Minibinder variants against Brucella abortus ribosomal protein bS20

The target is small ribosomal subunit protein bS20 from Brucella abortus biovar 1: MANTPSAKKAVRKIAARTEINKSRRSRVRTFVRKLEDALLSGDKQAAEVAFKAVEPELMRAASKGVVHKNTAARKVSRLAKRVKALNA

The starting design is a 68-residue minibinder: SDEAIVARLYRLAMELQDARFDAGDDPAEDPRVIELTRQMEDAIAKVEDPEDRSEFQKILETILADHD

Predicted starting complex, target first:
């Protein structure tokens, strides 16, 4: 258990944010996993469909403070490049 | 003082969670995750209050163990 006031406050804030983010991270991770599976299979159409679902979920997570918006934008760009690189 | 270190630890915990989210399937091998983990370990070591130091170490271990 934390002892000093500043540590008690920080620990409480980290724990609260972790709980709020848990379901949002899990939801986004599920969408990303489906896209990753489509990318591994080489199915460009399936990857494009999955990417259309992933992008708004990442942007929503950024708008709600689950991830920093620069982190979300970077992940979207990286995934988009992988989808574009598939031969269809 | 520990106050400044604790403020830094809060920011590092948030950045580490973001980096692990961004890393995908293998966060343990991601260079950003590795560096942020090292910085957090270094900051924890500087915390003078032993109970606070132990508590932040547990928080770091919890963040690193998150596979959800």
């Amino acid at each position: 258990m934390a002892n000093t006031p500043s540590a008690k406050k920080a620990v409480r804030k980290i724990a609260a944010r972790t709980e709020i983010n848990k379901s949002r991270r899990s939801r986004v991770r599920t969408f990303v996993r489906k896209l990753e599976d489509a990318l591994l299979s080489g199915d460009k159409q399936a990857a494009e469909v999955a990417f259309k679902a992933v992008e708004p979920e990442l942007m929503r997570a950024a708008s709600k403070g689950v991830v920093h918006k620069n982190t979300a934008a970077r992940k979207v760009s990286r995934l988009a490049k992988r989808v574009k690189a598939l031969n269809a | 003082s520990d106050e400044a270190i604790v403020a830094r630890l809060y920011r590092l915990a948030m950045e580490l969670q973001d980096a692990r989210f961004d890393a995908g399937d293998d966060p343990a091998e991601d260079p950003r995750v590795i560096e942020l983990t090292r910085q957090m370990e270094d900051a924890i070591a500087k915390v003078e209050d032993p109970e606070d130091r132990s508590e932040f170490q547990k928080i770091l271990e919890t963040i690193l163990a998150d596979h959800d």

The site follows a helical stretch of the target, from Lys8 past the nonpolar Val11 and Ile14 to Arg17, Arg25 and Arg29. It also takes in the target's Gly65 to His68 loop and the helix bearing Thr71, Arg74 and Lys75. All structures and binding effects here are computed, not measured. Each mutant is made from, and compared with, the best design so far, which I call the template.

1. Taken together, p.Met14Gln and p.Glu55Leu appear to disfavor predicted binding. In the template, binder Met14 in helix 1 lies against target Ile14 and Arg17, while binder Glu55 in helix 3 hydrogen-bonds to the backbone of target Met1. The mutant cannot be placed reliably, so loss of these contacts is only a possible cause.

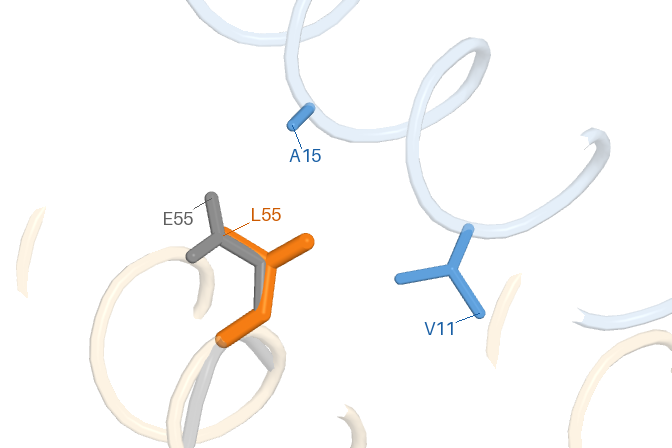
Site of p.Glu55Leu near target Val11 and Ala15, with the old binder overlaid on the new pose (old side chain gray, new orange, target residues blue). Each close-up shows one of several predicted models, with close polar atoms joined by dashes; the discussion ignores those that don't recur across predictions.

2. The verdict on p.Tyr10Ser, p.Ala13Thr and p.His67Asp is a predicted improvement. The pose shifts, and binder Ser10 and Thr13 keep contact with target Ile14 while gaining hydrogen bonds to target Arg17. Binder loop position 67 has no steady contact before or after. The new bonds may help, but no mutation is isolated. This becomes the template.

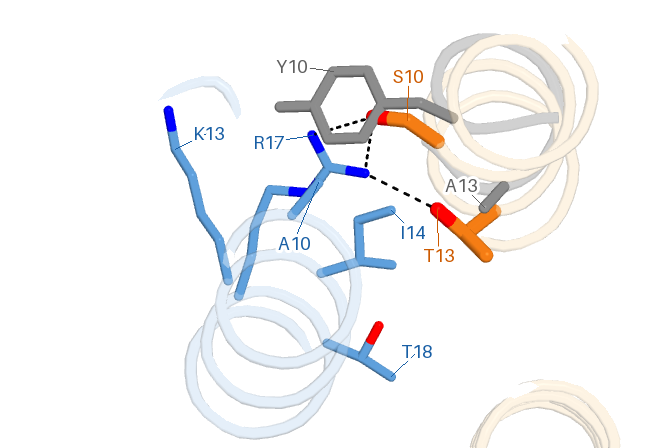
Mutations p.Tyr10Ser and p.Ala13Thr beside target Ile14 and Arg17.

3. With p.Asp22Arg and p.Asp66Glu, the modelled complex stays about as stable as before. Binder position 22 gives up salt bridges to target Arg74 and Arg78. The longer Glu66 in the binder's tail keeps the bridge to target Arg29, adds target Arg25 and touches target Lys22. Loss and gain may cancel, and the template stays.

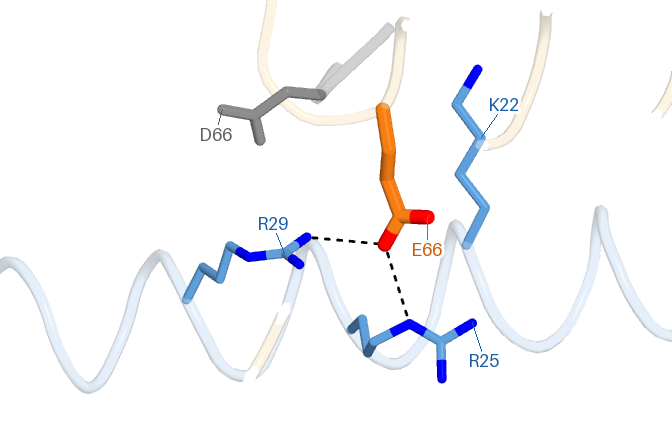
Mutation p.Asp66Glu with target Lys22, Arg25 and Arg29.

4. If p.Gln17Thr and p.Asp49Glu are introduced, binding is expected to weaken. Binder Gln17 hydrogen-bonds to target Thr18 and Asn21, whereas the shorter threonine only rests against target Arg25. Binder Phe21 also loses contact with target Arg25 and Val28. Since binder Glu49 preserves the salt bridge to target Lys8, position 17 is the likelier cause.

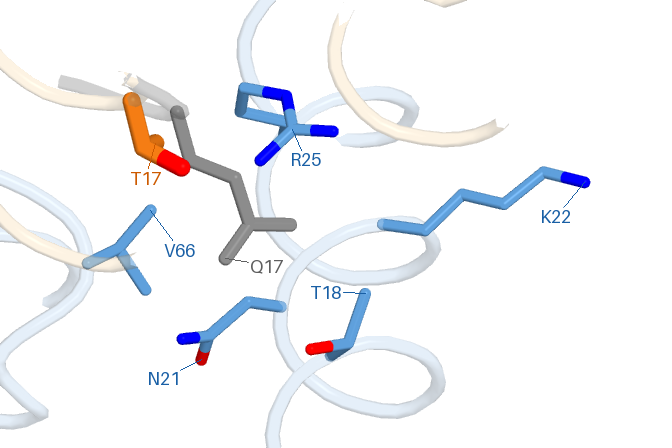
Mutation p.Gln17Thr among target Thr18, Asn21 and Arg25.

5. The computed interface for p.Arg20Gln with p.Asp68Ala is likely worse than the template's. Binder Gln20 replaces a like-charge approach to target Arg25 with a hydrogen bond, which looks helpful. However, binder Ala68 cannot keep the salt bridge to target Arg29, and binder Ser10 and Thr13 lose their bonds to target Arg17, perhaps outweighing that relief.

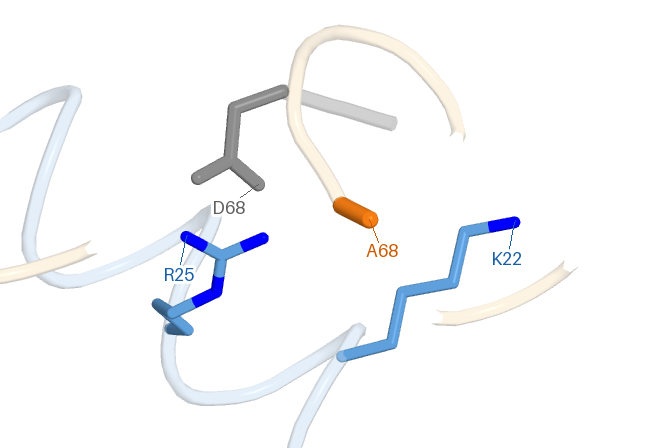
Site of p.Asp68Ala near target Lys22 and Arg25, with the old binder overlaid on the new pose.

6. The mutant with p.Ser10Tyr, p.Asp18Gln and p.Asp67His is predicted to bind less avidly than the template. Binder Tyr10 still bonds to target Arg17, but binder Thr13 no longer does. Binder Gln18 trades hydrogen bonds with target His68 and Thr71 for the backbone of target Gly65, and binder His67 just grazes target Arg29. The cost cannot be assigned to one mutation.

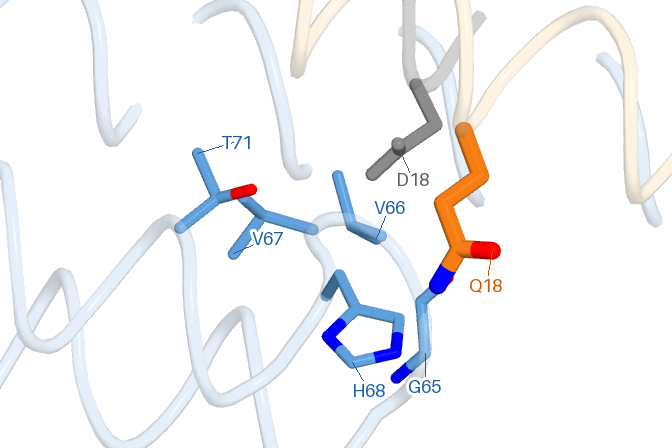
Mutation p.Asp18Gln beside target Gly65, His68 and Thr71.

7. As a pair, p.Asp18Gln and p.Asp68Gln appear to favor predicted binding. Binder Gln18 again bonds to the backbone of target Gly65 and lies along that loop, while binder position 68 loses its salt bridge to target Arg29. Unlike aspartate, glutamine can donate a hydrogen bond to a backbone carbonyl, which may suit this loop. Both mutations join the template.

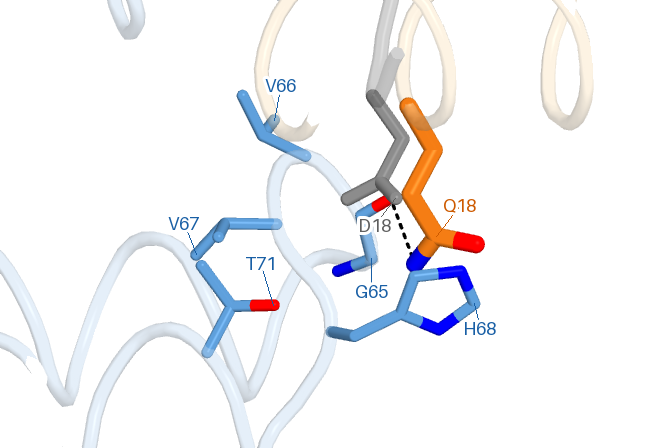
Mutation p.Asp18Gln and the target loop from Gly65 to His68.

8. For p.Asp52Asn, p.Glu55Met and p.Asp66Tyr, the predicted verdict is an equivalent binder. Binder positions 52 and 55 still touch target Val11, but their mutant loses salt bridges from position 52 to target Lys8 and from position 66 to target Arg25 and Arg29. Binder Tyr66 may compensate by lying against target Lys22 and Arg25 and bonding to the backbone of target Thr18. The template is unchanged.

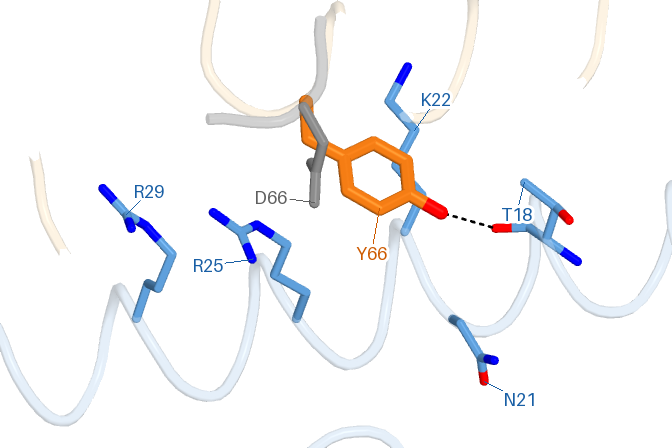
Mutation p.Asp66Tyr with target Thr18, Lys22, Arg25 and Arg29.

9. After p.Asp52Ile, p.Asp66Gln and p.Gln68Asp, the complex is expected to hold about as before. Binder Ile52 swaps a salt bridge to target Lys8 for nonpolar contact around it. Binder Asp68 takes over the bridges to target Arg25 and Arg29 from position 66, suggesting some freedom in where the tail carries its acid. None is carried forward.

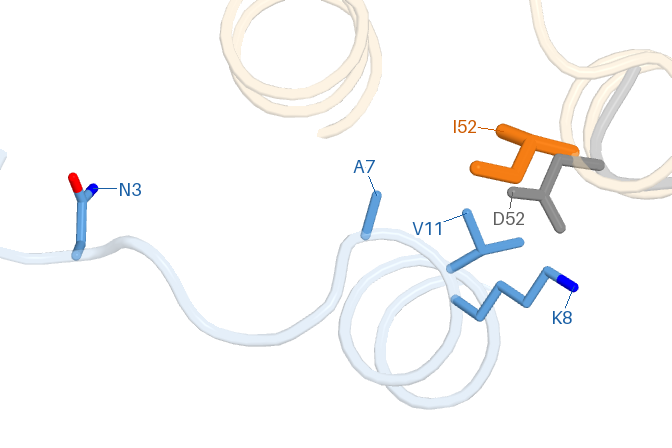
Mutation p.Asp52Ile near target Ala7, Lys8 and Val11.

10. Introduce p.Ser10Tyr and p.Gln18Met, and predicted binding weakens. Binder Met18 covers the target loop, but its side chain cannot donate the hydrogen bond to target Gly65. Binder Tyr10 contacts target Ile14 and Arg17, while binder Thr13 loses its bond to that arginine, as in mutant 6. Either change could contribute.

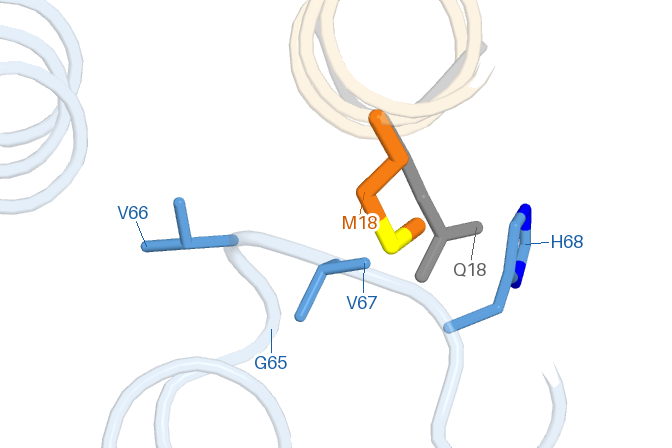
Mutation p.Gln18Met beside target Gly65, Val66, Val67 and His68.

11. With p.Thr13Glu and p.Ile59Val, the modelled interface is likely poorer than the template's. Binder Glu13 gains a salt bridge to target Arg17 and a hydrogen bond to target Thr18, but the smaller Val59 in binder helix 3 no longer reaches target Ile14. Lost packing, or the cost of placing a charge beside that isoleucine, may outweigh the new bonds.

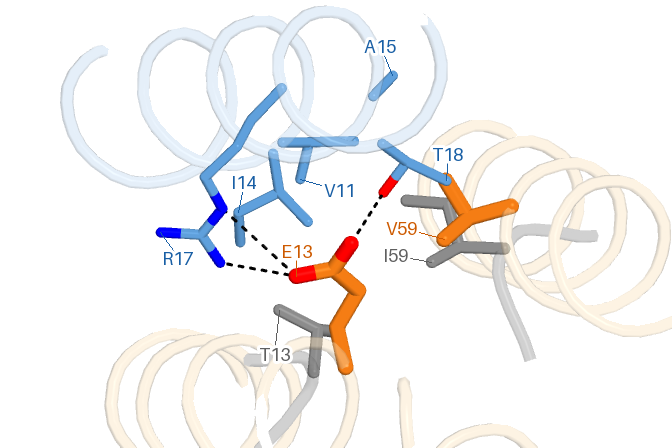
Mutations p.Ile59Val and p.Thr13Glu around target Ile14, Arg17 and Thr18.

12. The p.Ser10Asp and p.Gln18Met mutant is predicted to bind about as well as the template, which stays. Binder Asp10 forms a salt bridge with target Arg17, while binder Met18 loses the bond to target Gly65 and touches only target His68. Comparison with mutant 10 suggests that, alongside Met18, binder position 10 does better with aspartate than tyrosine.

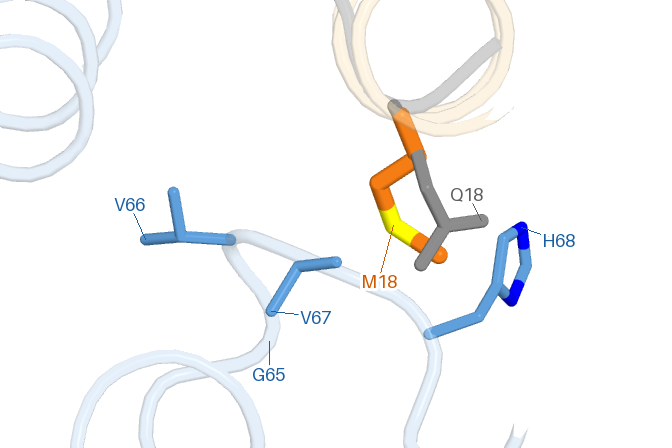
Mutation p.Gln18Met with target residues Gly65 through His68.

13. In combination, p.Asp49Tyr and p.Thr62Lys appear neutral for predicted binding. Binder Tyr49 exchanges the salt bridge to target Lys8 for contacts along target Met1 to Asn3, possibly an even trade. Binder position 62 leaves target Thr18 and only brushes target Glu19. Neither mutation is kept.

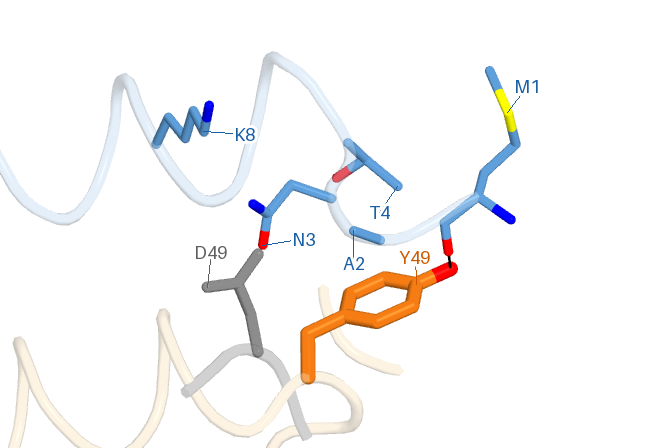
Mutation p.Asp49Tyr near target Met1, Ala2, Asn3 and Lys8.

14. The verdict on p.Val6His with p.Ser10Leu is a large predicted impairment. Binder position 6 moves from target Val11 to Ala7 and Ala10. Binder Leu10 still meets target Ile14, but neither it nor binder Thr13 bonds to target Arg17. Putting a polar ring in a nonpolar patch while removing those bonds may explain the size of the drop.

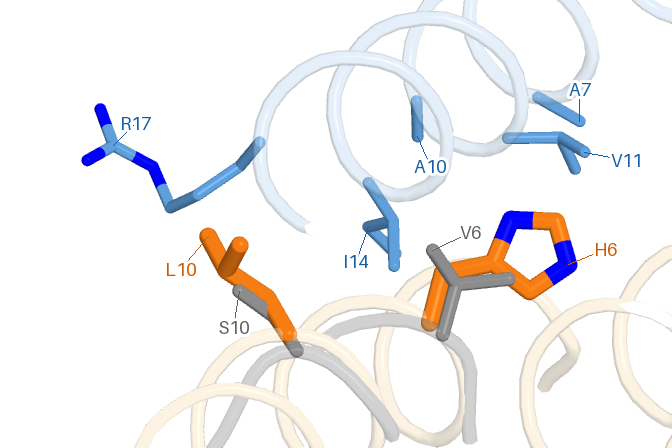
Mutations p.Val6His and p.Ser10Leu with target Ala7, Val11, Ile14 and Arg17.

15. Owing to p.Asp2Tyr, p.Gln17Trp and p.Asp22Leu, the modelled complex weakens. Each adds contact: binder Tyr2 with target Ala2 and Ala7, binder Trp17 with target Asn21, Lys22 and Arg25, and binder Leu22 with target Arg74 and Arg78. Yet binder Gln18 loses its bond to target Gly65, and binder Phe21 leaves target Arg25. The added bulk may displace neighbors that fit well.

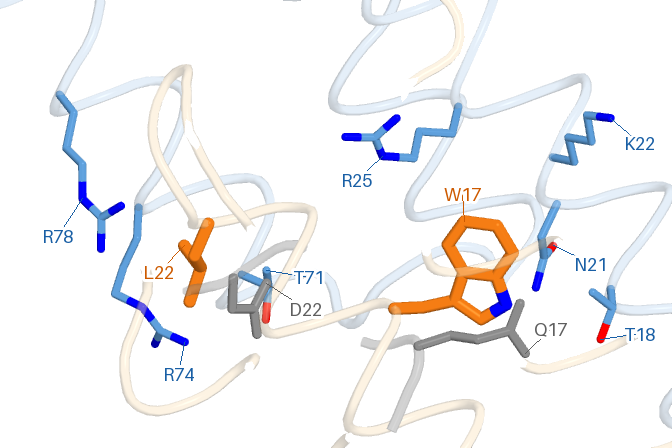
Mutations p.Gln17Trp and p.Asp22Leu among target Asn21, Arg25, Thr71 and Arg74.

16. If p.Ser10Tyr and p.Asp66Glu are introduced, binding is predicted to improve. Binder Glu66 retains the bridges to target Arg25 and Arg29 and adds contact with target Lys22, while binder Phe21 gains target Arg29. Binder Tyr10 touches only target Ile14, and the bonds from binder positions 10 and 13 to target Arg17 disappear, so they seem dispensable here. Glutamate's reach is a plausible benefit, though it is never tested alone. Both mutations enter the template.

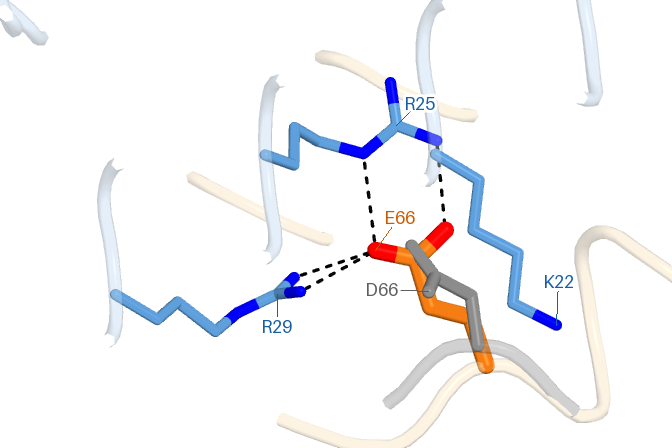
Mutation p.Asp66Glu beside target Lys22, Arg25 and Arg29.

17. The computed interface for p.Val6Tyr with p.Gln18Lys is likely on a par with the template's. Binder Tyr6 keeps target Val11, unlike the earlier histidine, and adds target Ala7. Binder Lys18 loses the bond to target Gly65 but touches more of the loop, which may offset it. The template stands.

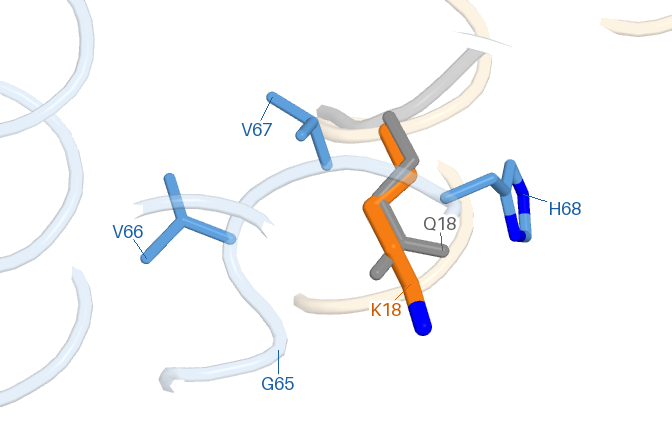
Mutation p.Gln18Lys along target Gly65 to His68.

18. The mutant with p.Phe21Glu, p.Asp22Glu and p.Glu51Lys is predicted to bind far less avidly than the template. No dependable bound arrangement emerges, so only the old contacts offer clues. Binder Phe21 sits among target Arg25, Arg29, Val67, Thr71 and Lys75, and binder Asp22 and Glu51 pair with target Arg74 and Lys8, respectively. Losing the ring and reversing the charge facing that lysine are both plausible costs.

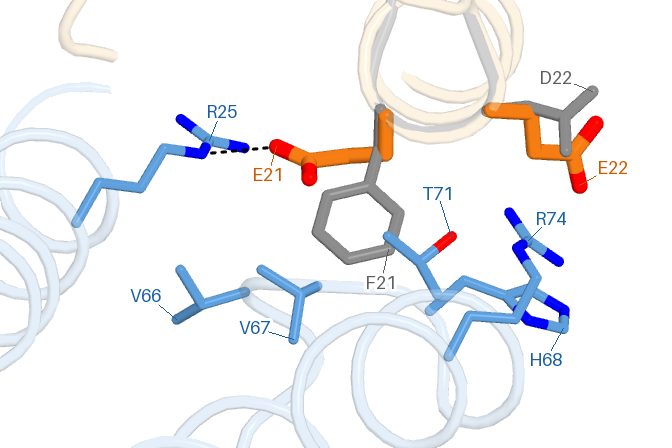
Sites of p.Phe21Glu and p.Asp22Glu near target Arg25, Val67, Thr71 and Arg74, with the old binder overlaid on the new pose.

The best design overall is mutant 16: SDEAIVARLYRLTMELQQARFDAGDDPAEDPRVIELTRQMEDAIAKVEDPEDRSEFQKILETILAEDQ

It differs from the start by p.Ala13Thr, p.Asp18Gln, p.Asp66Glu, p.His67Asp and p.Asp68Gln, with position 10 back at tyrosine. Its predicted binding is far better than the start's, and its interface is modelled with moderate confidence.

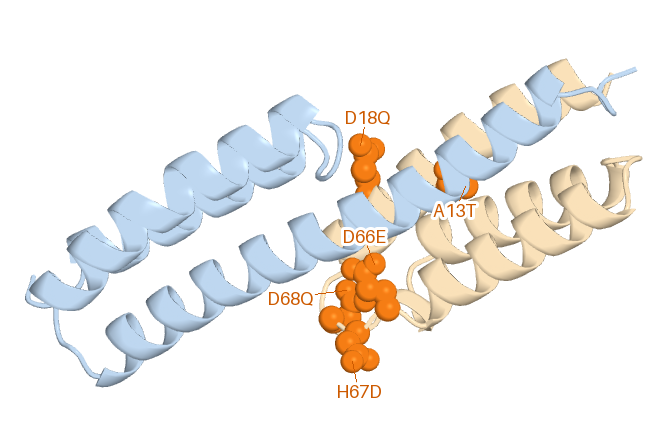
The whole final complex, with the target pale blue, the binder pale orange and side chains that differ from the start as orange spheres.

As for what this target wants, the predictions favor nonpolar contact along its Val11, Ile14 and Ala15, supplied by binder Val6, Tyr10, Phe56 and Ile59. They also favor an aromatic ring at binder position 21, between the target's Arg25 helix and its Val67 to Lys75 region. Long, neutral hydrogen-bonding side chains suit binder positions 17 and 18, where glutamines reach target Arg25 and the Gly65 backbone. Around this core, acids match the basic surface: binder Glu66 for target Arg25 and Arg29, binder Asp22 for target Arg74, and binder positions 49, 51 and 52 for target Lys8.

Some of those salt bridges can be traded for other contacts, and the preference at binder position 10 depends on the accompanying changes. Because the mutations come in groups, each preference is an inference. With that limit, the predictions argue against putting a charge at binder position 21, shortening Gln17 or Ile59, adding nonpolar bulk at 17 and 22 together, or combining histidine at 6 with leucine at 10.